Interviewer: What is the target?

Designer: A parvulin-like PPIase, possibly a single domain of it. The binder is a nanobody.

Interviewer: The target sequence is MTKQISASHILISTENLPPDEAQRKIKKLKQRISQGETFAQVAREASSCPSSARGGSLGTFAKGQMVPEFEEVAFALEPGEISEPVKTEFGYHLILRQT

The starting nanobody is QVQLVESGGGLVQAGDSLRLSCAASGRTSGIAAMAWFRQAPGKEREFVAAINLLFSKTYYADSVRGRFTISKDNAKNTVNLRMNSLKSEDTAIYYCAAEEDNILRLPYIPSNFDYWGQGTQVTVSS

Here is the predicted structure of the unmutated complex.
């Protein structure tokens, strides 16, 4: 049986931004959410990924479908939990597990 | 809502080169990655190469690394596969695939792809 979860993310890309700067930006975004902005609103404004148009939603996925660094963290979250910053080859992410 | 059209297949001899193209049309703004898969008679569809369209990151199956090059045409929604040093083992139907909205999906898993072309035959004679 394959466990599936749904999640959203925010990406600050390191394509054109030094890693330290991207990390600082993603931390500030998490702070904005903790202070009352919704994850989806912040994703629409700031995420570098096309999923930003849907509030960062990535839909439902099973283990083995996503890049390992992201997947390991996403499956470890409780529903409703937002991760600490996660580094992938694309940059820094916040992950919100929804189900 | 997205249509993919492959071209460039044909019959060639071992050692030859061939260039496949895949043109995407329709609602293409959400495409996050494009890939090539291939299927030889009696075998499962296997990954060949992929490109992340947002960051231009490329991925290759070990069997083609160093011989095949995937690239995108920045002016068009077109992805190319340049195939050098072709071997008889490369004979297959080559399919273009596209994945929508999620750059984090692994590019070598066929079920991660939302759209598929009809395929183009590549035959490599010895």
């Amino acid at each position: 049986m394959t466990k599936q979860i749904s999640a959203s993310h925010i990406l600050i890309s390191t394509e054109n931004l030094p890693p330290d700067e991207a990390q600082r930006k993603i931390k500030k975004l998490k702070q904005r959410i903790s202070q009352g902005e919704t994850f989806a609103q912040v994703a629409r404004e700031a995420s570098s990924c096309p999923s930003s148009a849907r509030g960062g939603s990535l839909g439902t996925f099973a283990k083995g479908q996503m890049v390992p660094e992201f997947e390991e963290v996403a499956f470890a979250l409780e529903p409703g939990e937002i991760s600490e910053p996660v580094k992938t080859e694309f940059g820094y992410h916040l992950i919100l597990r929804q189900t | 809502q997205v249509q993919l059209v492959e071209s460039g297949g044909g019959l060639v001899q071992a050692g030859d080169s061939l260039r496949l193209s895949c043109a995407a049309s329709g609602r293409t703004s959400g495409i996050a990655a494009m890939a090539w898969f291939r299927q030889a008679p009696g075998k499962e569809r296997e990954f060949v190469a992929a490109i992340n369209l947002l960051f231009s990151k490329t991925y290759y199956a070990d069997s083609v690394r160093g011989r095949f090059t995937i690239s995108k045409d920045n002016a068009k929604n077109t992805v190319n596969l340049r195939m050098n040093s072709l071997k008889s083992e490369d004979t297959a139907i080559y399919y273009c695939a596209a994945e929508e909205d999620n750059i984090l999906r692994l590019p070598y898993i066929p079920s991660n792809f939302d759209y598929w072309g009809q395929g183009t035959q590549v035959t490599v004679s010895s």

Where do they meet?

Designer: CDR3 sits against a largely hydrophobic patch including target H9, L58, M66, V67, F70 and F90, while CDR2 lies near target L11, E15 and E89. Numbering runs sequentially along each chain, without an antibody scheme. Every structure and outcome here is computed, not measured.

Interviewer: Each candidate is compared with the parent, the best design so far, and swaps always name binder residues. What about A33L/N52W? A33 in CDR1 has no lasting contact, and N52 in CDR2 grazes target F90.

Designer: Computed binding goes up, making this the parent. W52 rests against target F90, as does binder K57 now, while L33 stays clear. Covering that ring probably helps, though neither swap is tested alone.

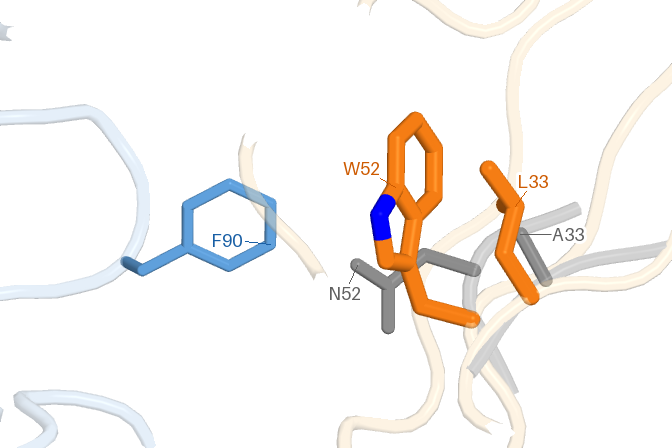
N52W and A33L with target F90, showing old side chains in gray, new ones in orange and target residues in blue. Here and below, any dashes link polar atoms that lie close in one sampled model; a bond that most other predictions lack is treated as absent in the text.

Interviewer: And L54R? That CDR2 leucine leans on target P50.

Designer: It comes out behind in the prediction. Arginine still meets P50, and binder L104 trades target F90 for L58, but the contacts offer no clear cause.

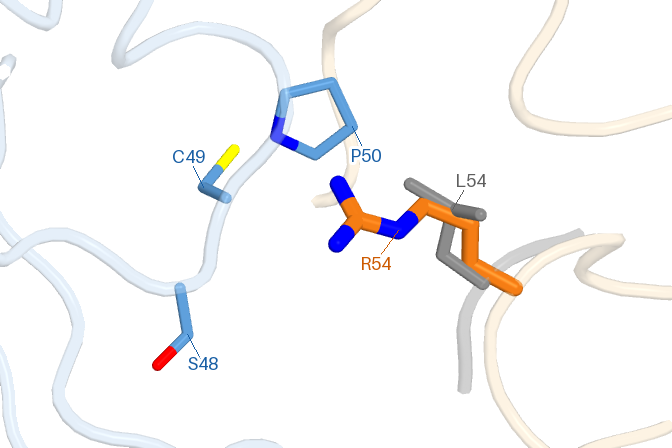
L54R with target S48, C49 and P50.

Interviewer: Take F55W/L104I/N112R. F55 in CDR2 touches target L11. In CDR3, L104 nestles among target H9, V67, F70, F90 and H93, with a backbone hydrogen bond to V67, and N112 hydrogen-bonds to target Q65.

Designer: It underperforms badly in silico. The binder cannot be placed reliably, so there are no contacts to read and no single swap to blame.

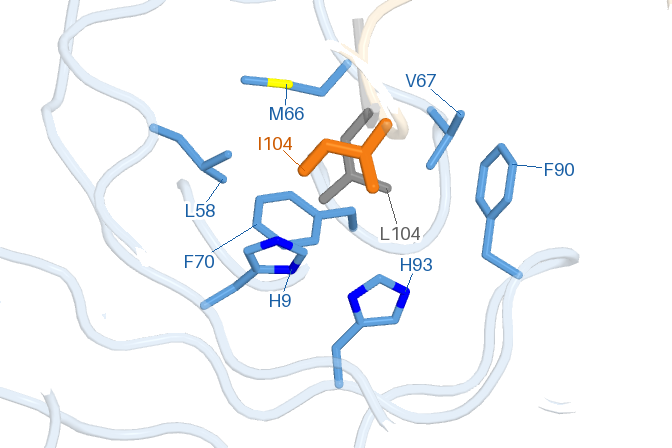
L104I with target H9, L58, M66, V67, F70, F90 and H93.

Interviewer: What of F55Y/D101T? F55 meets target L11, and D101 in CDR3 forms a salt bridge with target R54.

Designer: The modelled interaction gets weaker. Y55 moves to target E15 and F90. T101 touches target P50, hydrogen-bonds to target R54 and makes a backbone bond with S51. The added hydroxyl at 55 may suit the surface poorly, but the effects cannot be separated.

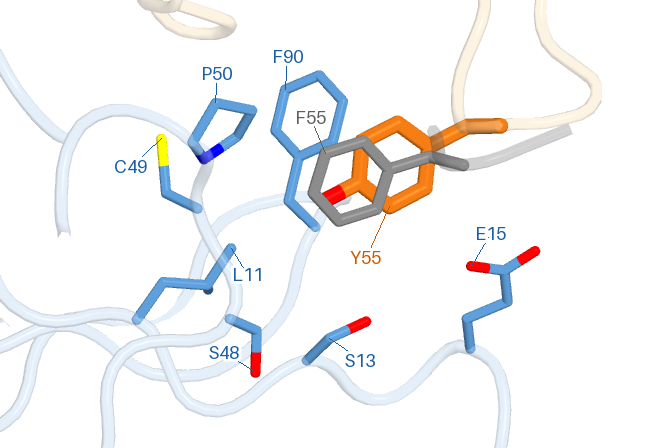
F55Y with target L11, S13, E15, C49, P50 and F90.

Interviewer: How does L104I/S111N fare? L104 fills the hydrophobic pocket, and S111 in CDR3 brushes target Q65.

Designer: Computed binding holds about level. I104 keeps the backbone bond, giving up target H9 and H93 for L58, M66 and T88, while N111 makes no lasting contact. The pocket seems to accept another aliphatic side chain of equal size.

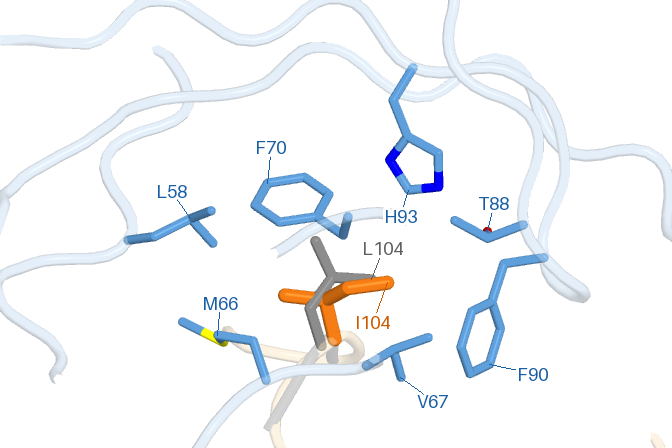
L104I with target L58, M66, V67, F70, T88, F90 and H93.

Interviewer: Suppose F55R alone replaces the ring beside target L11.

Designer: Computed binding goes down. R55 reaches target E15 and F90 and bonds to the F90 backbone, while binder K57 loses F90. A flexible, charged chain probably covers this surface less well than phenylalanine.

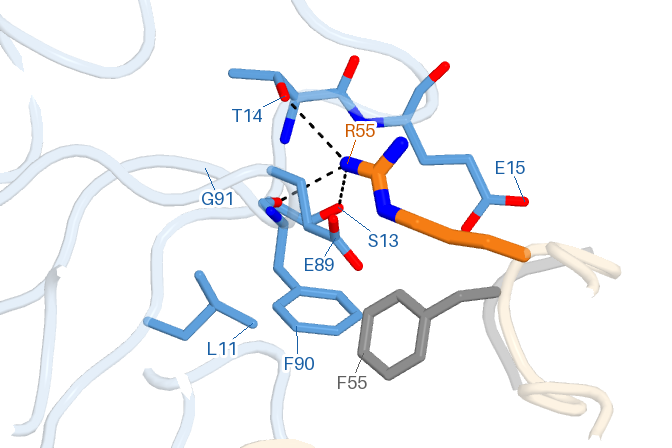
F55R with target L11, S13, E15, E89 and F90.

Interviewer: Consider F55D/D101E/L104Y, changing the contact with target L11, the salt bridge to target R54 and the pocket leucine.

Designer: It comes out far behind in the prediction, without a trustworthy binding position. Tyrosine might crowd the pocket, or aspartate might repel target E15, but both are conjecture.

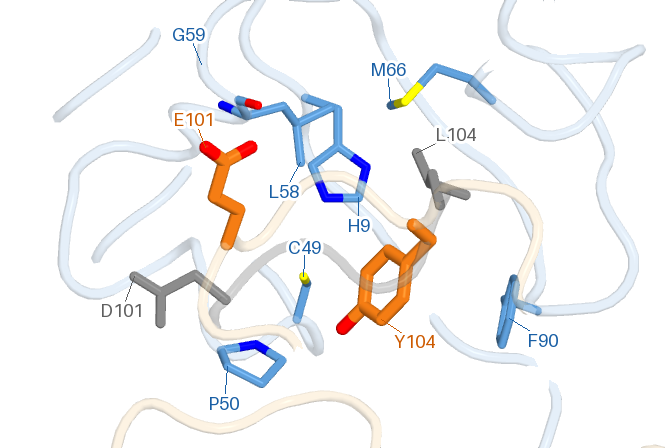
L104Y and D101E laid onto the parent's pose, with target H9, C49, P50, L58, M66 and F90.

Interviewer: And L54D/L104P? Those leucines sit against target P50 and in the pocket, respectively.

Designer: This pair underperforms in silico. D54 hardly reaches P50. P104 keeps a backbone bond to target V67 and touches L58, M66 and F70, but loses H9, F90 and H93. Proline may fill too little space, though aspartate could share the cost.

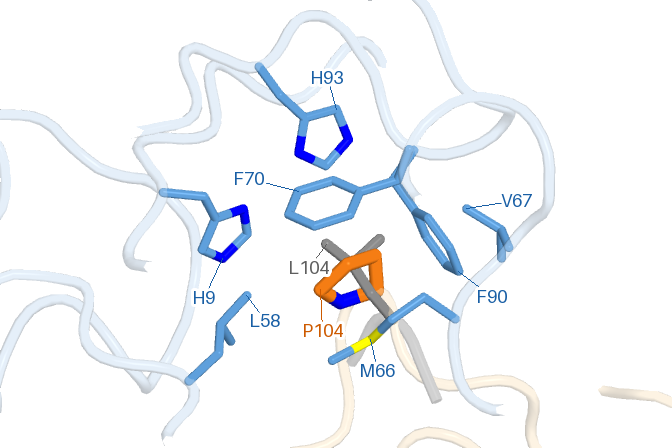
L104P with target H9, L58, M66, V67, F70, F90 and H93.

Interviewer: What happens with S56F/K57R/L104D? In CDR2, S56 hydrogen-bonds to target E15 and K57 lies along target E89 and F90. L104 occupies the pocket.

Designer: The modelled interaction gets much weaker. F56 finds no partner, while R57 forms a salt bridge with target E15 and bonds to the E89 backbone. D104 bonds to target H9 and V67 but retains side-chain packing only with F70. Burying a charge is a likely penalty, though it isn't isolated.

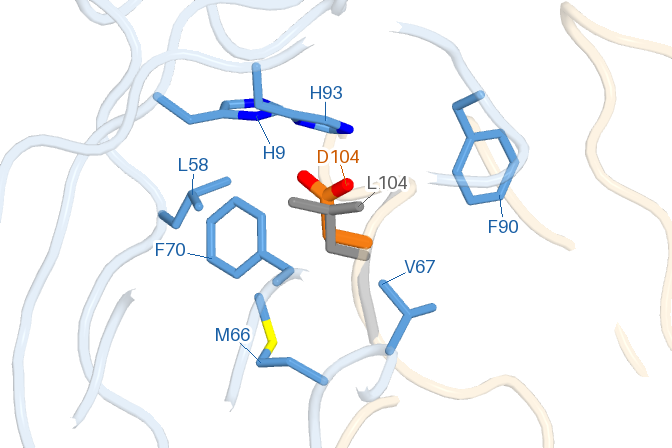
L104D with target H9, L58, M66, V67, F70, F90 and H93.

Interviewer: What about S56T alone, at that hydrogen bond to target E15?

Designer: The prediction is essentially unchanged. Threonine keeps the bond and adds a backbone bond and some packing with E15. Its hydroxyl apparently does the same job as serine's.

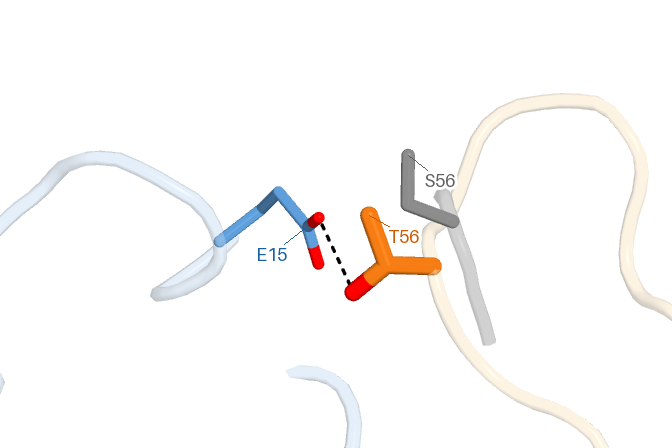
S56T with target E15.

Interviewer: Then there is L104Q/L106F. Beside the pocket leucine, L106 lies across target Q65, M66 and V67, bonding backbone to backbone with Q65.

Designer: Computed binding goes down sharply, and no dependable arrangement emerges. A polar group in the pocket or extra bulk next to it could be responsible.

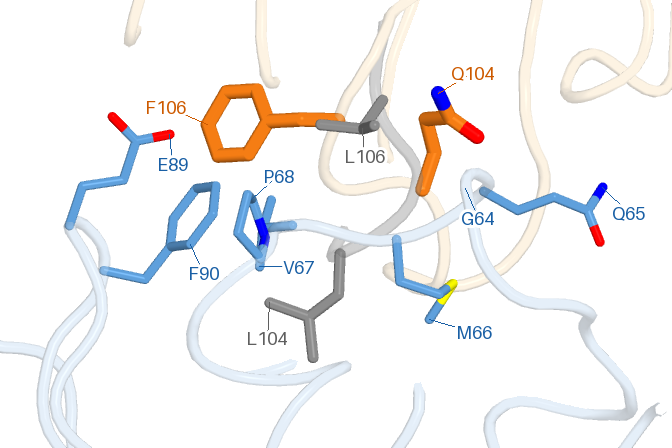
L104Q and L106F laid onto the parent's pose, with target Q65, M66, V67, P68 and F90.

Interviewer: And S56Q/L104I/S111G, changing the bond to target E15, the pocket leucine and the light touch on target Q65?

Designer: It comes out roughly even in the prediction. Q56 bonds to E15 through its backbone, and G111 still skims Q65. I104 meets target L58, M66, F70 and F90 and keeps the V67 bond, again suggesting that isoleucine fits.

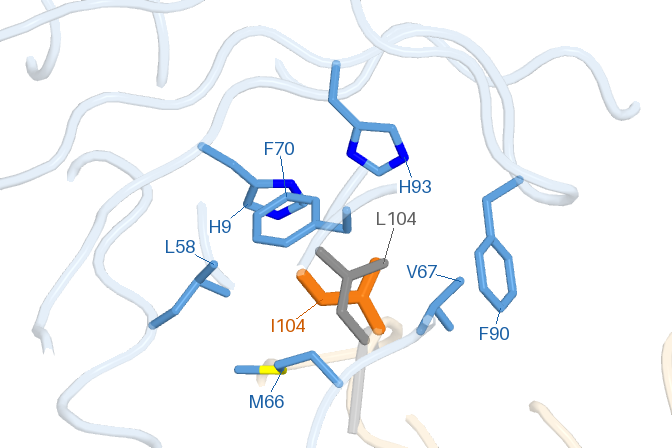
L104I with target H9, L58, M66, V67, F70, F90 and H93.

Interviewer: What does D101F do? The aspartate holds the salt bridge to target R54.

Designer: It outperforms the parent by a wide margin in silico and replaces it. F101 lies against target P50, S51 and R54, with a backbone bond to S51. That bond also appears in candidates that gain nothing, so the ring is the likelier cause. Covering a proline and an arginine may be worth more than an exposed charge pair.

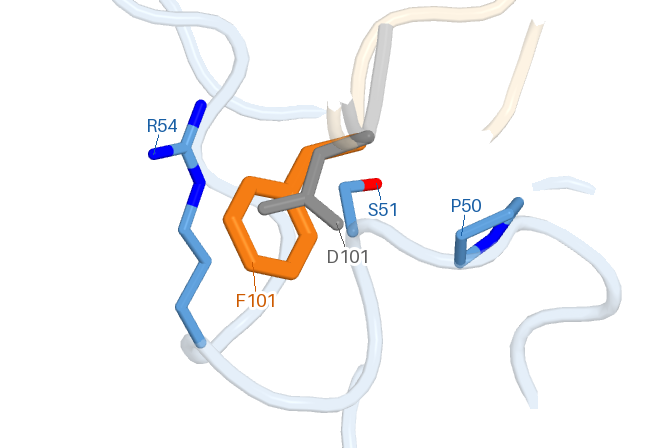
D101F with target P50, S51 and R54.

Interviewer: On that parent, how is L54R/S56T/F113Y? L54 touches target P50, S56 bonds to target E15, and F113 in CDR3 has no lasting contact.

Designer: The modelled interaction stays about the same. Binder R54 keeps P50, T56 adds packing against E15, and Y113 remains clear. Arginine's earlier cost doesn't show here, perhaps because the surroundings differ.

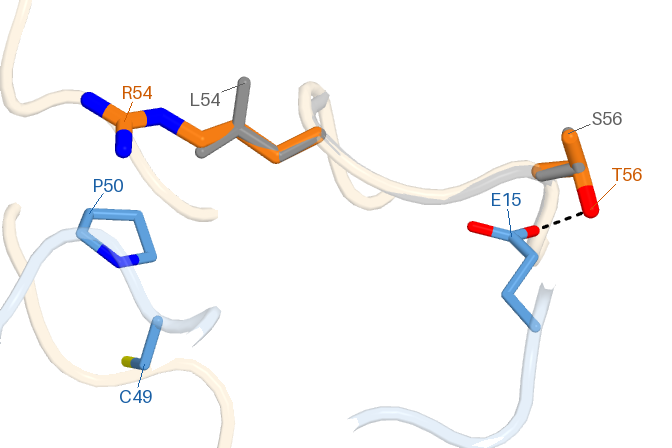
L54R and S56T with target E15, C49 and P50.

Interviewer: And S56T by itself on this parent, where serine bonds to target E15 through side chain and backbone?

Designer: Computed binding hardly moves. Threonine keeps those bonds, and its methyl group seems to add little. Elsewhere, binder K57 gains a salt bridge to target E89 and binder N112 loses a bond to target Q65.

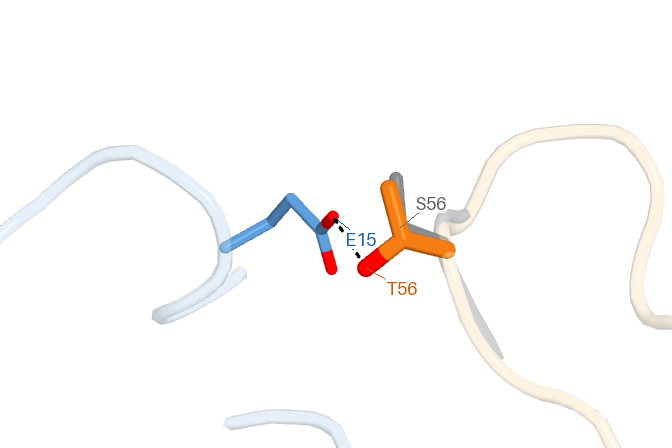
S56T with target E15.

Interviewer: Take F55L/S56A/F101W. F55 now touches target L11 and F90, S56 bonds to target E15, and F101 covers target P50, S51 and R54.

Designer: That comes out behind in the prediction. L55 loses L11, A56 loses the bonds to E15, and W101 keeps phenylalanine's contacts. The CDR2 losses are a plausible cause, although tryptophan cannot be cleared.

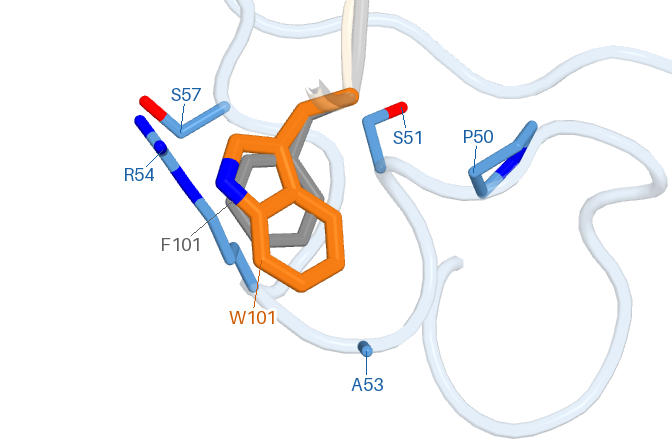
F101W with target P50, S51, A53, R54 and S57.

Interviewer: What about L54R/S56T/E99I? L54 meets target P50, S56 bonds to target E15, and E99 in CDR3 has no regular partner on the target.

Designer: The modelled interaction gets stronger, and all three swaps carry forward. Binder R54 and T56 behave as before, and I99 stays off the target. The same pair was neutral with F113Y, which points toward E99I without isolating it. Contacts don't explain the gain, though isoleucine might support the loop's shape.

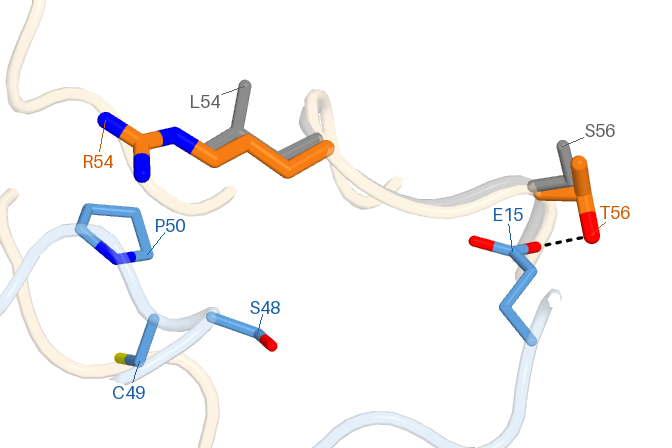
L54R and S56T with target E15, S48, C49 and P50.

Interviewer: And R105D? This CDR3 arginine hydrogen-bonds to the backbone of target T60.

Designer: Computed binding goes down steeply, and the binder's placement becomes uncertain. Aspartate is shorter, oppositely charged and unable to donate a side-chain hydrogen bond, so it probably cannot anchor the loop there.

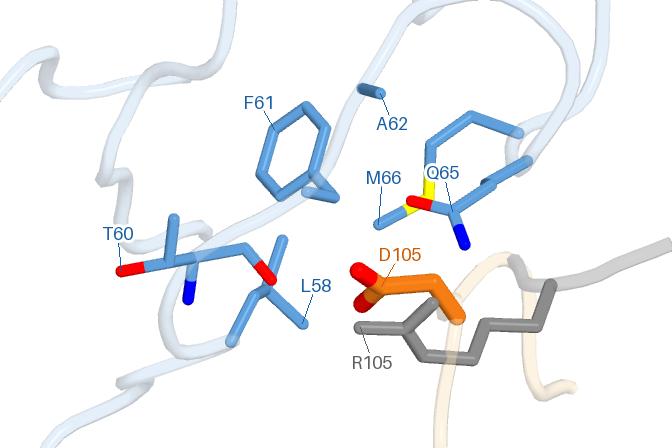
R105D with target L58, T60, F61, A62, Q65 and M66.

Interviewer: What about R54Q, where the binder's arginine rests on target P50?

Designer: It performs much like the parent in silico, so arginine stays. Glutamine also touches P50, suggesting that this contact needs no positive charge.

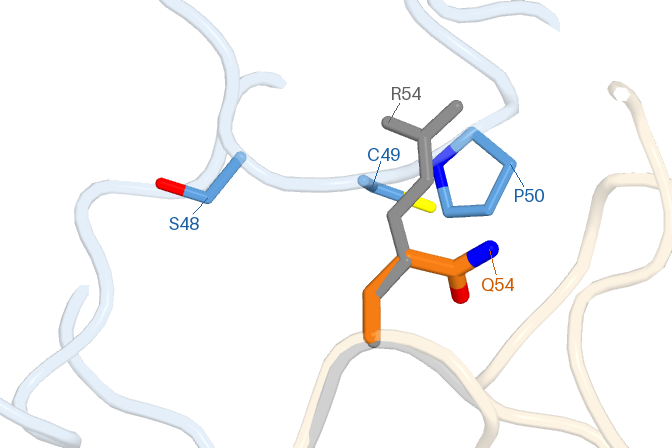
R54Q with target S48, C49 and P50.

Interviewer: Which design is best overall?

Designer: The one carrying A33L/N52W/L54R/S56T/E99I/D101F. Its computed binding is far above the start's, and its interface is predicted with confidence.

Its sequence is QVQLVESGGGLVQAGDSLRLSCAASGRTSGIALMAWFRQAPGKEREFVAAIWLRFTKTYYADSVRGRFTISKDNAKNTVNLRMNSLKSEDTAIYYCAAIEFNILRLPYIPSNFDYWGQGTQVTVSS

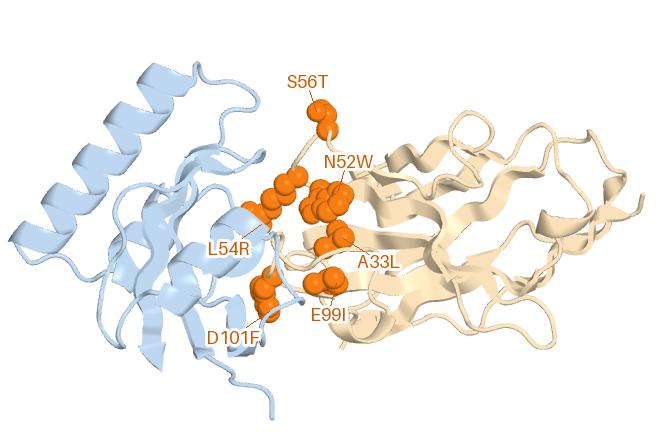
The whole final complex, with the target pale blue, the binder pale orange and side chains that differ from the start as orange spheres.

Interviewer: So what does this target want from a binder?

Designer: The predictions favor a hydrophobic CDR3 held by backbone bonds. That means phenylalanine at binder 101 against target S51 and R54, and leucine or isoleucine at 104 in the pocket around target V67, F70 and F90. Arginine at 105 bonds to target T60, with binder I103 and L106 adding packing nearby.

In CDR2, they favor tryptophan at 52 and phenylalanine at 55 near target F90, and serine or threonine at 56 for target E15. Position 54 is more permissive, and the leucine at 33 and isoleucine at 99 come with gains only alongside other swaps.

They disfavor aspartate at 105 and arginine at 55. Polar, charged, aromatic or proline replacements at 104 also look worth avoiding, although each is seen only in combination.